# Fitting a minibinder to a bacterial nuclease toxin domain

How does a small protein grip a surface where arginines, lysines and neutral polar groups lie beside aromatic rings? Covering the rings can be favorable, but every polar group that gets buried needs a partner to replace the water it loses. That is the problem at this site on a bacterial HNH/Endo VII superfamily nuclease toxin domain-containing protein.

Target sequence: MGLARCICDSEVKNSAPKNMTPEGAGRRGAFNEAKRQSGIPTSQQPSRVIHNVDKRGNRQPGKIYEFEVAAPGGGIKKVRVRDDSGGHDFGTGNPQNRGAHFNDESGFHYDY

Starting minibinder, 78 residues: MSDEEIVDELQLRYDAFKAAAEIEGLTNDPRLQRMLRRFERALERLKRNPSDERLQRYLQRMAREIRRYLSEKAAASS

Folding the sequences together gives this model.
């Protein structure tokens, strides 16, 4: 239902966050949609790419793509798109399982 | 920026170019693959002699060329 609903202290985790990827768009389309939602021109290339890490700083599959975009008040801001290419696997049948996807800084998910 | 920092930045740019190529579906594009191979080989040479300013400038020019090519392909497919 919500586009980037955070699963926090809800009593039941019975749904995964909504997929924002346009139907049929594939990985490229998922990435481009993450760019559009983040205010990044789709033709812009990342200024930096680093390894994906978990919350503890351990290396995970995937990358973090960093872009330098014009800030609304002038100057440059850095915006990141995370590639969780390993997805999430909490065990067979877990409704929180998710395949490979991108995340933006707002918490939206873009499956590919 | 120190020579080692320049090498590190160029490595990150190379990794970004490869990641972008995969996303844009260009892993089989022969022109891009030639540019990436040349960049990688030159970067390995720079790692052995990080103070080589001519090689630093060459890699910076190649990075701009690859970036322009990727941006052109991304715009054409949007």
């Amino acid at each position: 239902m919500g586009l980037a609903r955070c699963i926090c202290d809800s009593e039941v985790k019975n749904s995964a966050p909504k997929n924002m990827t346009p139907e049929g768009a594939g990985r490229r389309g998922a990435f481009n949609e993450a760019k559009r939602q983040s205010g990044i021109p789709t033709s812009q290339q990342p200024s930096r790419v680093i390894h994906n890490v978990d919350k503890r700083g351990n290396r995970q599959p995937g990358k973090i793509y960093e872009f330098e975009v014009a800030a609304p008040g002038g100057g440059i801001k850095k915006v990141r798109v995370r590639d969780d290419s390993g997805g999430h696997d909490f065990g067979t049948g877990n409704p929180q399982n998710r395949g490979a996807h991108f995340n933006d800084e707002s918490g939206f998910h873009y499956d590919y | 920026m120190s020579d080692e920092e320049i090498v590190d930045e160029l490595q990150l740019r190379y990794d970004a170019f490869k990641a972008a190529a995969e996303i844009e579906g260009l892993t089989n594009d022969p022109r891009l693959q030639r540019m990436l191979r040349r960049f990688e080989r030159a970067l390995e040479r720079l790692k052995r002699n990080p103070s080589d300013e001519r090689l630093q400038r060459y890699l910076q020019r190649m990075a701009r060329e690859i970036r322009r090519y990727l941006s052109e392909k991304a715009a054409a497919s949007s």

The structures here are computed, so every effect on binding is a prediction rather than a measurement. Each candidate makes one or more replacements in the template, meaning the best binder so far.

## Candidate 1

Q: Do p.Glu22Tyr, p.Ala74Leu and p.Ser77Gln together rate as positive, negative or null for affinity?

A: Negative, the prediction says. In the template, Glu22 grazes target Arg27, Ala74 rests against target Ser43, and the Ser77 backbone hydrogen-bonds to target Arg28. The candidate cannot be placed reliably on the target, and no single replacement can be blamed.

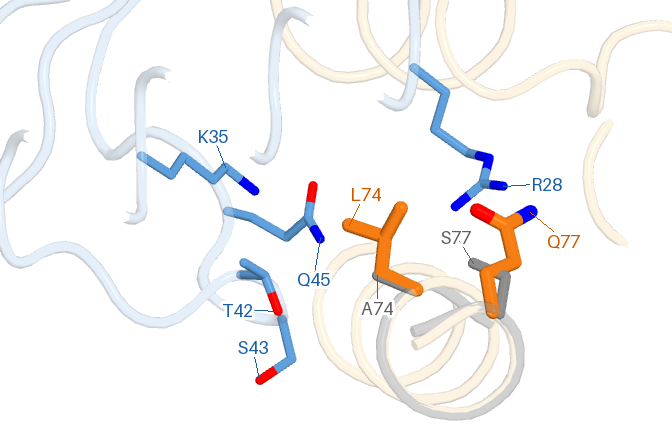
Replacements p.Ala74Leu and p.Ser77Gln are laid onto the template's pose near target Arg28 and Ser43, with old side chains gray, new ones orange and target residues blue. Dashes in these pictures mark polar contacts in a single prediction; a bond that most other predictions lack is treated as absent in the text.

## Candidate 2

Q: Would p.Ala74Val alone be considered an affinity-maturing change?

A: No, it erodes predicted affinity. Ala74, in helix 3, lies against target Ser43, and with valine the binding arrangement becomes uncertain. A branched side chain may need more room than this spot offers.

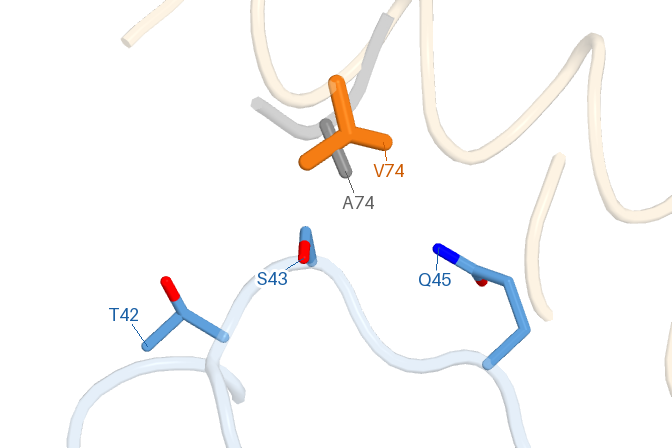
Replacement p.Ala74Val is shown beside target Thr42, Ser43 and Gln45.

## Candidate 3

Q: For binding, is the combination of p.Ala16Ile, p.Ala74Gln and p.Ser77Trp an upgrade or a downgrade?

A: A predicted downgrade. Small residues touching target Val49, Ser43 and Arg28, respectively, all grow, and no dependable complex emerges. Crowding is plausible, though its source cannot be isolated.

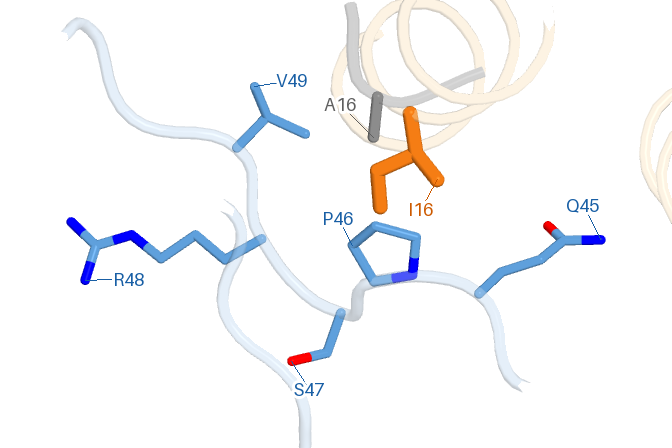
Replacement p.Ala16Ile appears with the target stretch from Gln45 to Val49.

## Candidate 4

Q: Would p.Leu12Val, p.Ala19Tyr and p.Ser78Leu compromise the binder's hold?

A: Yes, a weaker hold is expected. In the template, Leu12 leans on target Arg48, Ala19 meets target Tyr65, and Ser78 hydrogen-bonds to target Thr42. The candidate's placement is too doubtful to show which change matters.

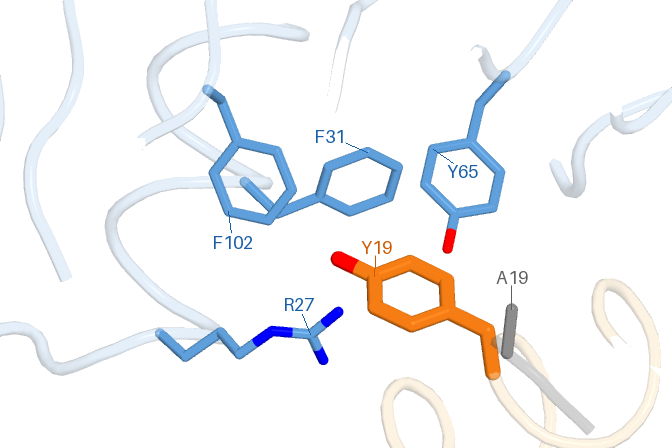
Replacement p.Ala19Tyr is drawn with target Arg27, Phe31, Tyr65 and Phe102.

## Candidate 5

Q: Is p.Ser78Gly positive, negative or null for affinity?

A: Most likely null, as modelled, so the template stays. Glycine gives up the terminal serine's hydrogen bond to target Thr42, and binder Arg67 loses touch with target Gln45. Neither contact seems decisive here.

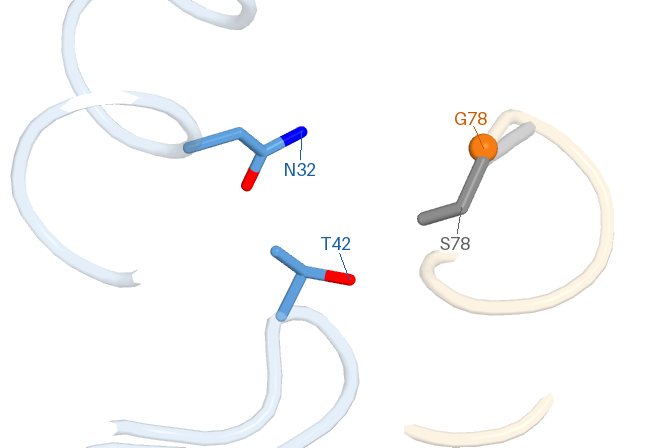
Replacement p.Ser78Gly is shown near target Asn32 and Thr42.

## Candidate 6

Q: Would p.Asp29Lys count as affinity maturation?

A: No, computed affinity falls. Asp29 sits in a binder loop with no lasting target contact, yet reversing its charge leaves the docking uncertain. The contacts do not explain this.

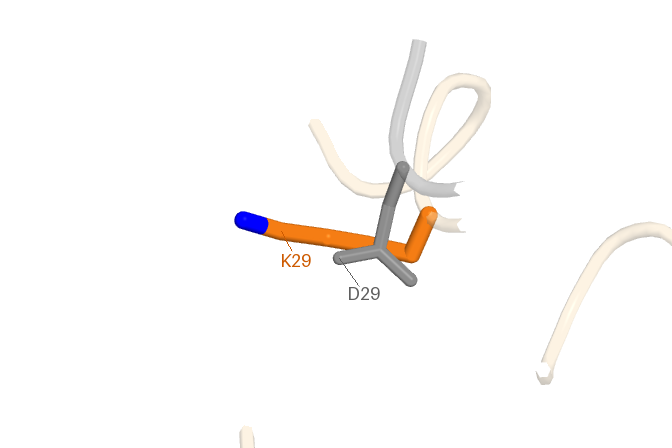
Replacement p.Asp29Lys has no target residue close enough to draw.

## Candidate 7

Q: Is p.Ile23Phe an upgrade or a downgrade for binding?

A: A downgrade, by prediction. Ile23, in helix 1, nestles against target Arg28, Phe31 and Tyr65. Phenylalanine is also hydrophobic but yields no trustworthy fit, suggesting that shape matters in this aromatic patch.

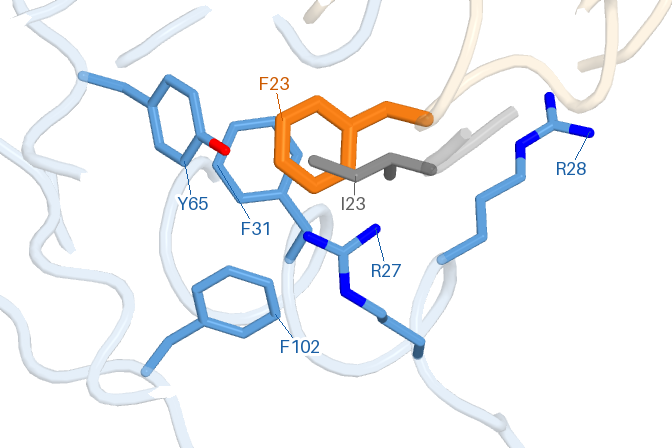
Replacement p.Ile23Phe appears among target Arg28, Phe31, Tyr65 and Phe102.

## Candidate 8

Q: Would p.Glu24Tyr compromise the hold on the target?

A: Unlikely; the hold is predicted to tighten. Glu24, in helix 1, lies only against target Arg28. Tyrosine keeps that contact, extends across target Phe31 and Asn32, and hydrogen-bonds to Asn32 and Lys35. A ring with a polar tip seems well suited to this mixed surface. This candidate becomes the template.

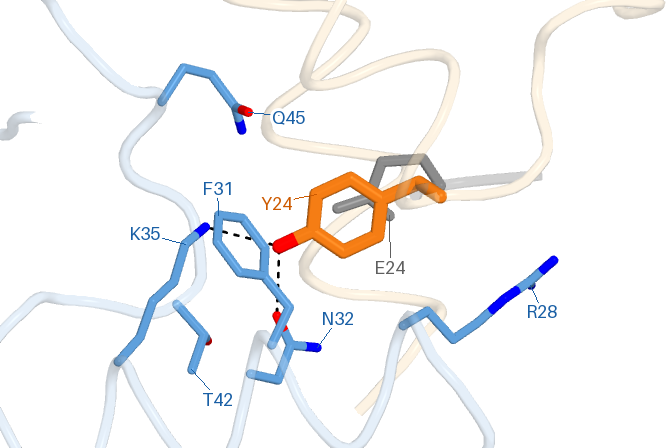
Replacement p.Glu24Tyr is shown with target Arg28, Phe31, Asn32 and Lys35.

## Candidate 9

Q: Does p.Ser71Asn rate as positive, negative or null for affinity?

A: Strongly negative in the prediction. Ser71, in helix 3, touches target Ser43 and hydrogen-bonds to its backbone. With asparagine, no reliable complex emerges, perhaps because the longer amide cannot reproduce that close geometry.

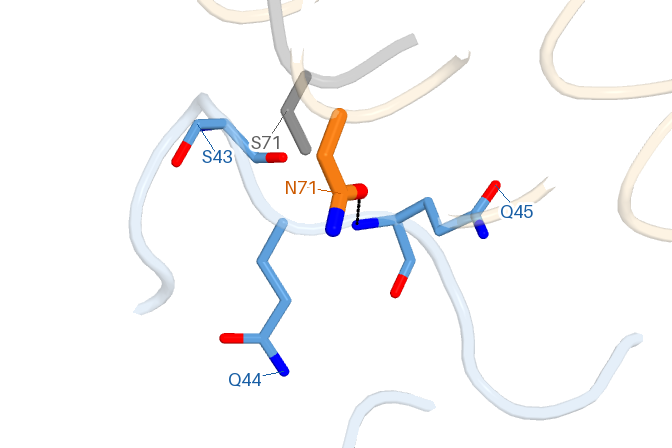
Replacement p.Ser71Asn is drawn beside target Ser43, Gln44 and Gln45.

## Candidate 10

Q: Is p.Leu70His an affinity-maturing change?

A: No, it erodes modelled affinity. Leu70, in helix 3, rests on target Gln45, whereas the histidine candidate has no clear placement. A flat, polar ring may cover the glutamine less well than leucine does.

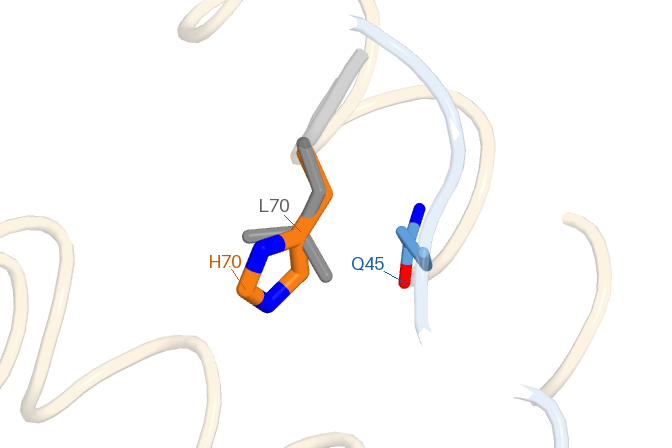
Replacement p.Leu70His appears next to target Gln45.

## Candidate 11

Q: For binding, is p.Ser78Gln an upgrade or a downgrade?

A: A predicted upgrade. In the current template, Ser78 only brushes target Asn32 and Arg36. Glutamine also reaches target Pro22, Ala25 and Gly29. Its length may help, although such faint contacts offer only a partial explanation. Gln78 joins Tyr24 in the template.

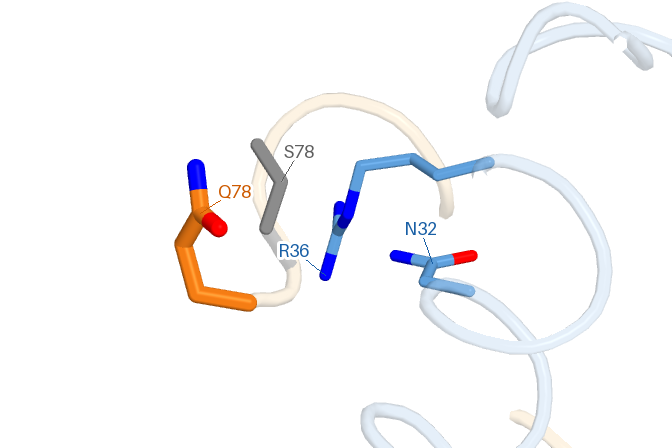
Replacement p.Ser78Gln is shown near target Asn32 and Arg36.

## Candidate 12

Q: Would p.Leu12Gly compromise the binder's hold?

A: Yes, the computed hold loosens. Leu12 has no persistent target contact in this template, and neither does glycine, but binder Ala19 loses contact with target Val49. The effect is presumably indirect, perhaps through the seating of helix 1.

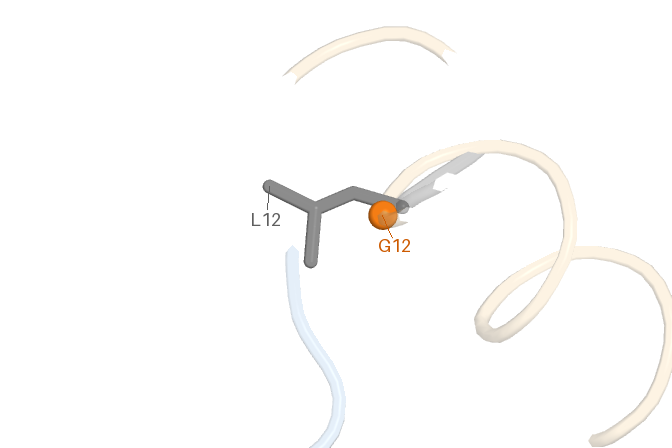
Replacement p.Leu12Gly is shown with no target residue in drawing range.

## Candidate 13

Q: With Gln78 in place, is p.Ser71Asn positive, negative or null for affinity?

A: Strongly negative again, as predicted. Serine still bonds to the backbone of target Ser43, and asparagine again leaves the binder's position unresolved. The new terminal residue apparently cannot compensate.

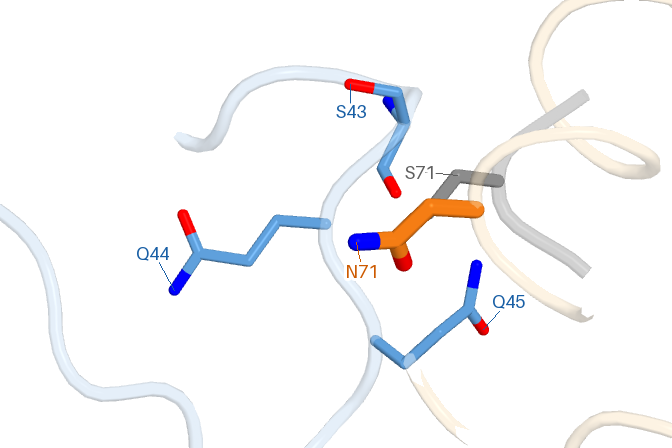
Replacement p.Ser71Asn appears with target Ser43, Gln44 and Gln45.

## Candidate 14

Q: Would p.Ile6Val, p.Leu12Gly and p.Ala20Ser together be considered affinity-maturing?

A: Yes, predicted affinity improves greatly. Ala20 only skims target Gln45, whereas serine's hydroxyl allows a hydrogen bond to it. Binder Ala19 also gains contact with target Lys63, and binder Arg67 with target Gln45. Positions 6 and 12 make no steady contact before or after.

The new bond is an appealing explanation, especially as p.Leu12Gly alone fares worse, but no candidate isolates it. All three helix 1 replacements enter the template.

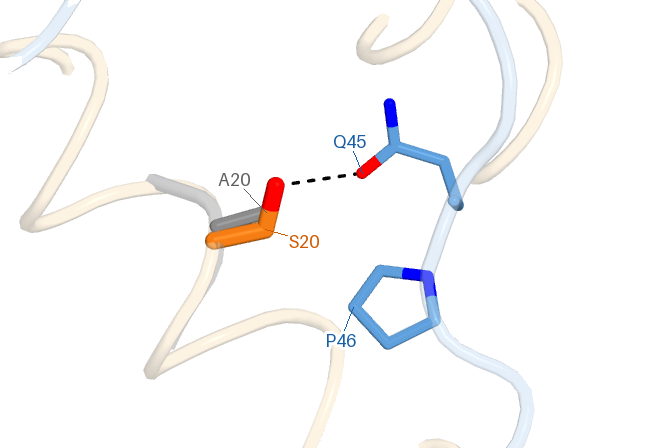
Replacement p.Ala20Ser is drawn beside target Gln45 and Pro46.

## Candidate 15

Q: Do p.Ala19Val, p.Glu53Arg and p.Ser71Asn make an upgrade or a downgrade for binding?

A: A steep predicted downgrade, with no credible bound arrangement. In the template, Ala19 fits against target Val49, Lys63 and Tyr65, Ser71 bonds to target Ser43, and Glu53 has no stable partner on the target. Earlier results make Asn71 a suspect, but the others may contribute.

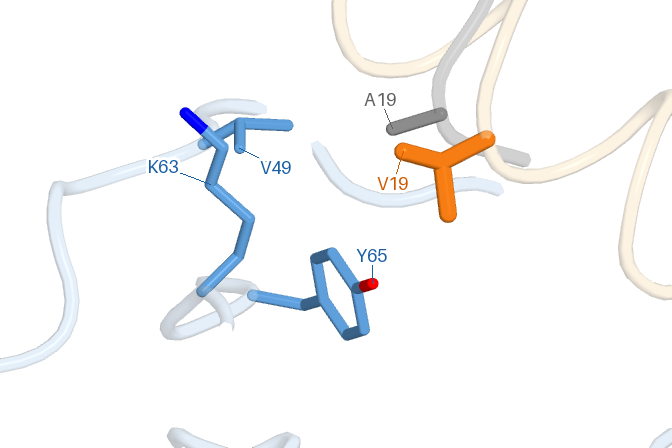
Replacement p.Ala19Val is shown among target Val49, Lys63 and Tyr65.

## Candidate 16

Q: On the template carrying Ser20, would p.Ser71Asn alone compromise the hold?

A: Yes, severely, according to the prediction. Asparagine still touches target Ser43 but trades the bond to its backbone for one to target Gln45. Binder Arg67 also parts from Gln45, and binder Gln78 from target Ala25. Hydrogen bonds here do not seem interchangeable.

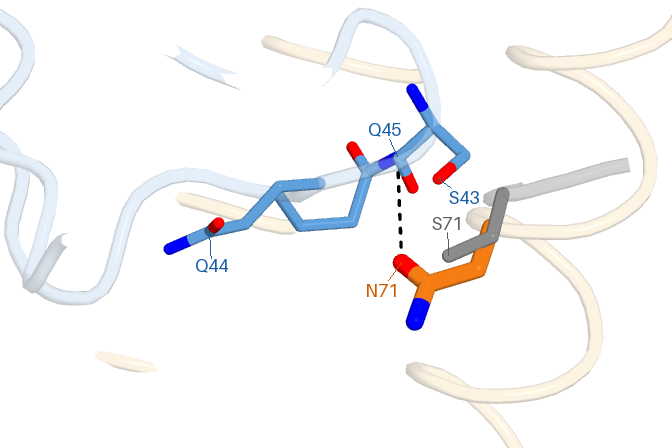
Replacement p.Ser71Asn is seen alongside target Ser43, Gln44 and Gln45.

## Candidate 17

Q: Does p.Arg67Lys rate as positive, negative or null for affinity?

A: Null is the computed verdict. Both long, positively charged side chains reach from helix 3 to lie against target Gln45, so either seems adequate. The template keeps arginine.

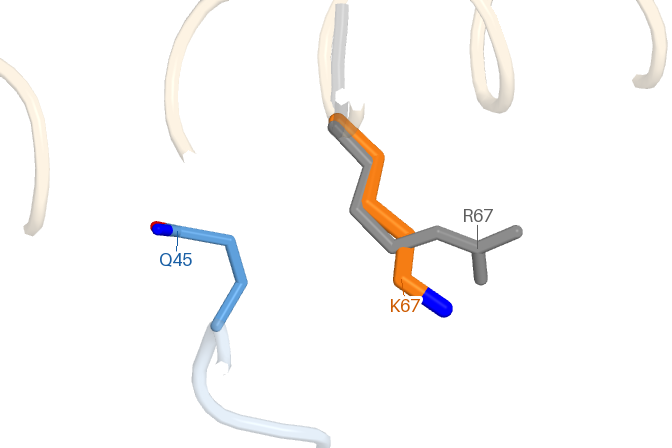
Replacement p.Arg67Lys appears beside target Gln45.

## Candidate 18

Q: Is p.Ala19Val by itself an affinity-maturing change?

A: No, it erodes predicted affinity. Valine keeps alanine's contacts with target Val49 and Tyr65 but loses Lys63. Binder Ala16 now meets target Pro46, while binder Arg67 leaves target Gln45. The added bulk may shift how the binder sits.

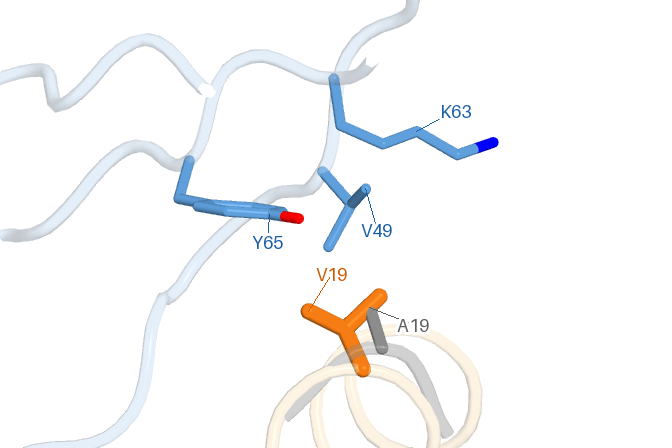
Replacement p.Ala19Val is drawn with target Val49, Lys63 and Tyr65.

## Candidate 19

Q: For binding, is p.Ser71Asp an upgrade or a downgrade?

A: A large downgrade, as modelled. Like asparagine, aspartate bonds to target Gln45 instead of the Ser43 backbone. Binder Ala19 and Gln78 lose target Lys63 and Ala25, respectively, and the binder's Ala74 backbone loses its hydrogen bond to target Asn32. Since neutral asparagine also fares far worse, geometry is a likelier cause than charge alone.

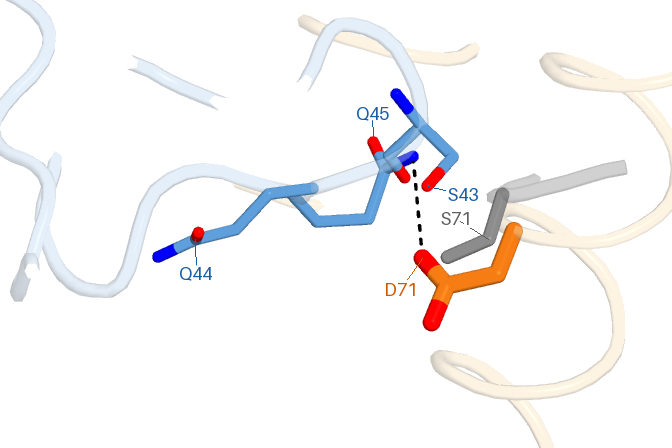
Replacement p.Ser71Asp is shown beside target Ser43, Gln44 and Gln45.

## What this target wants from a binder

The best design is candidate 14, which carries p.Ile6Val, p.Leu12Gly, p.Ala20Ser, p.Glu24Tyr and p.Ser78Gln. It is predicted to bind far better than the start, and its interface is modelled with confidence.

Final sequence: MSDEEVVDELQGRYDAFKASAEIYGLTNDPRLQRMLRRFERALERLKRNPSDERLQRYLQRMAREIRRYLSEKAAASQ

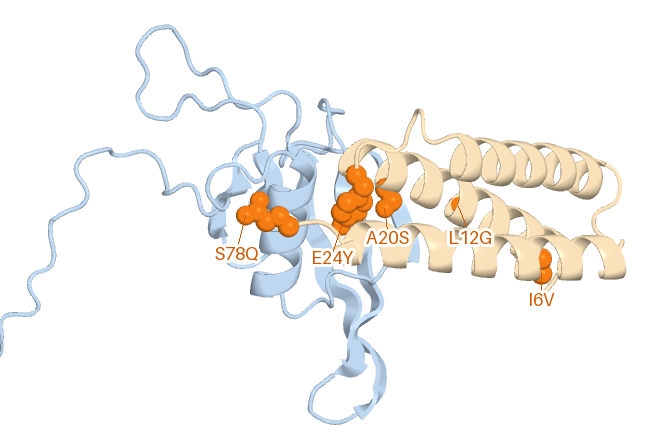
The whole final complex shows the target in pale blue and the binder in pale orange, with side chains that differ from the start as orange spheres.

On helix 1, the predictions favor a small Ala19 against target Val49, Lys63 and Tyr65, and an aliphatic Ile23 against target Arg27, Phe31, Tyr65 and Phe102. Tyr24 combines an aromatic face with hydrogen bonds to target Asn32 and Lys35. Ser20 offers target Gln45 a small polar partner, though its separate contribution is untested.

On helix 3, they most strongly favor Ser71, whose short side chain bonds to the backbone of target Ser43. Around it belong a compact Ala74, a hydrophobic Leu70, and arginine or lysine at 67, with the latter two positions covering target Gln45. At the tail, Ser77 rests on target Arg28, and the preferred Gln78 touches target Ala25 while bonding through its backbone to target Arg36.

The predictions argue against extra bulk at binder positions 19 and 74, phenylalanine at 23, lysine at 29, histidine at 70 and, above all, asparagine or aspartate at 71.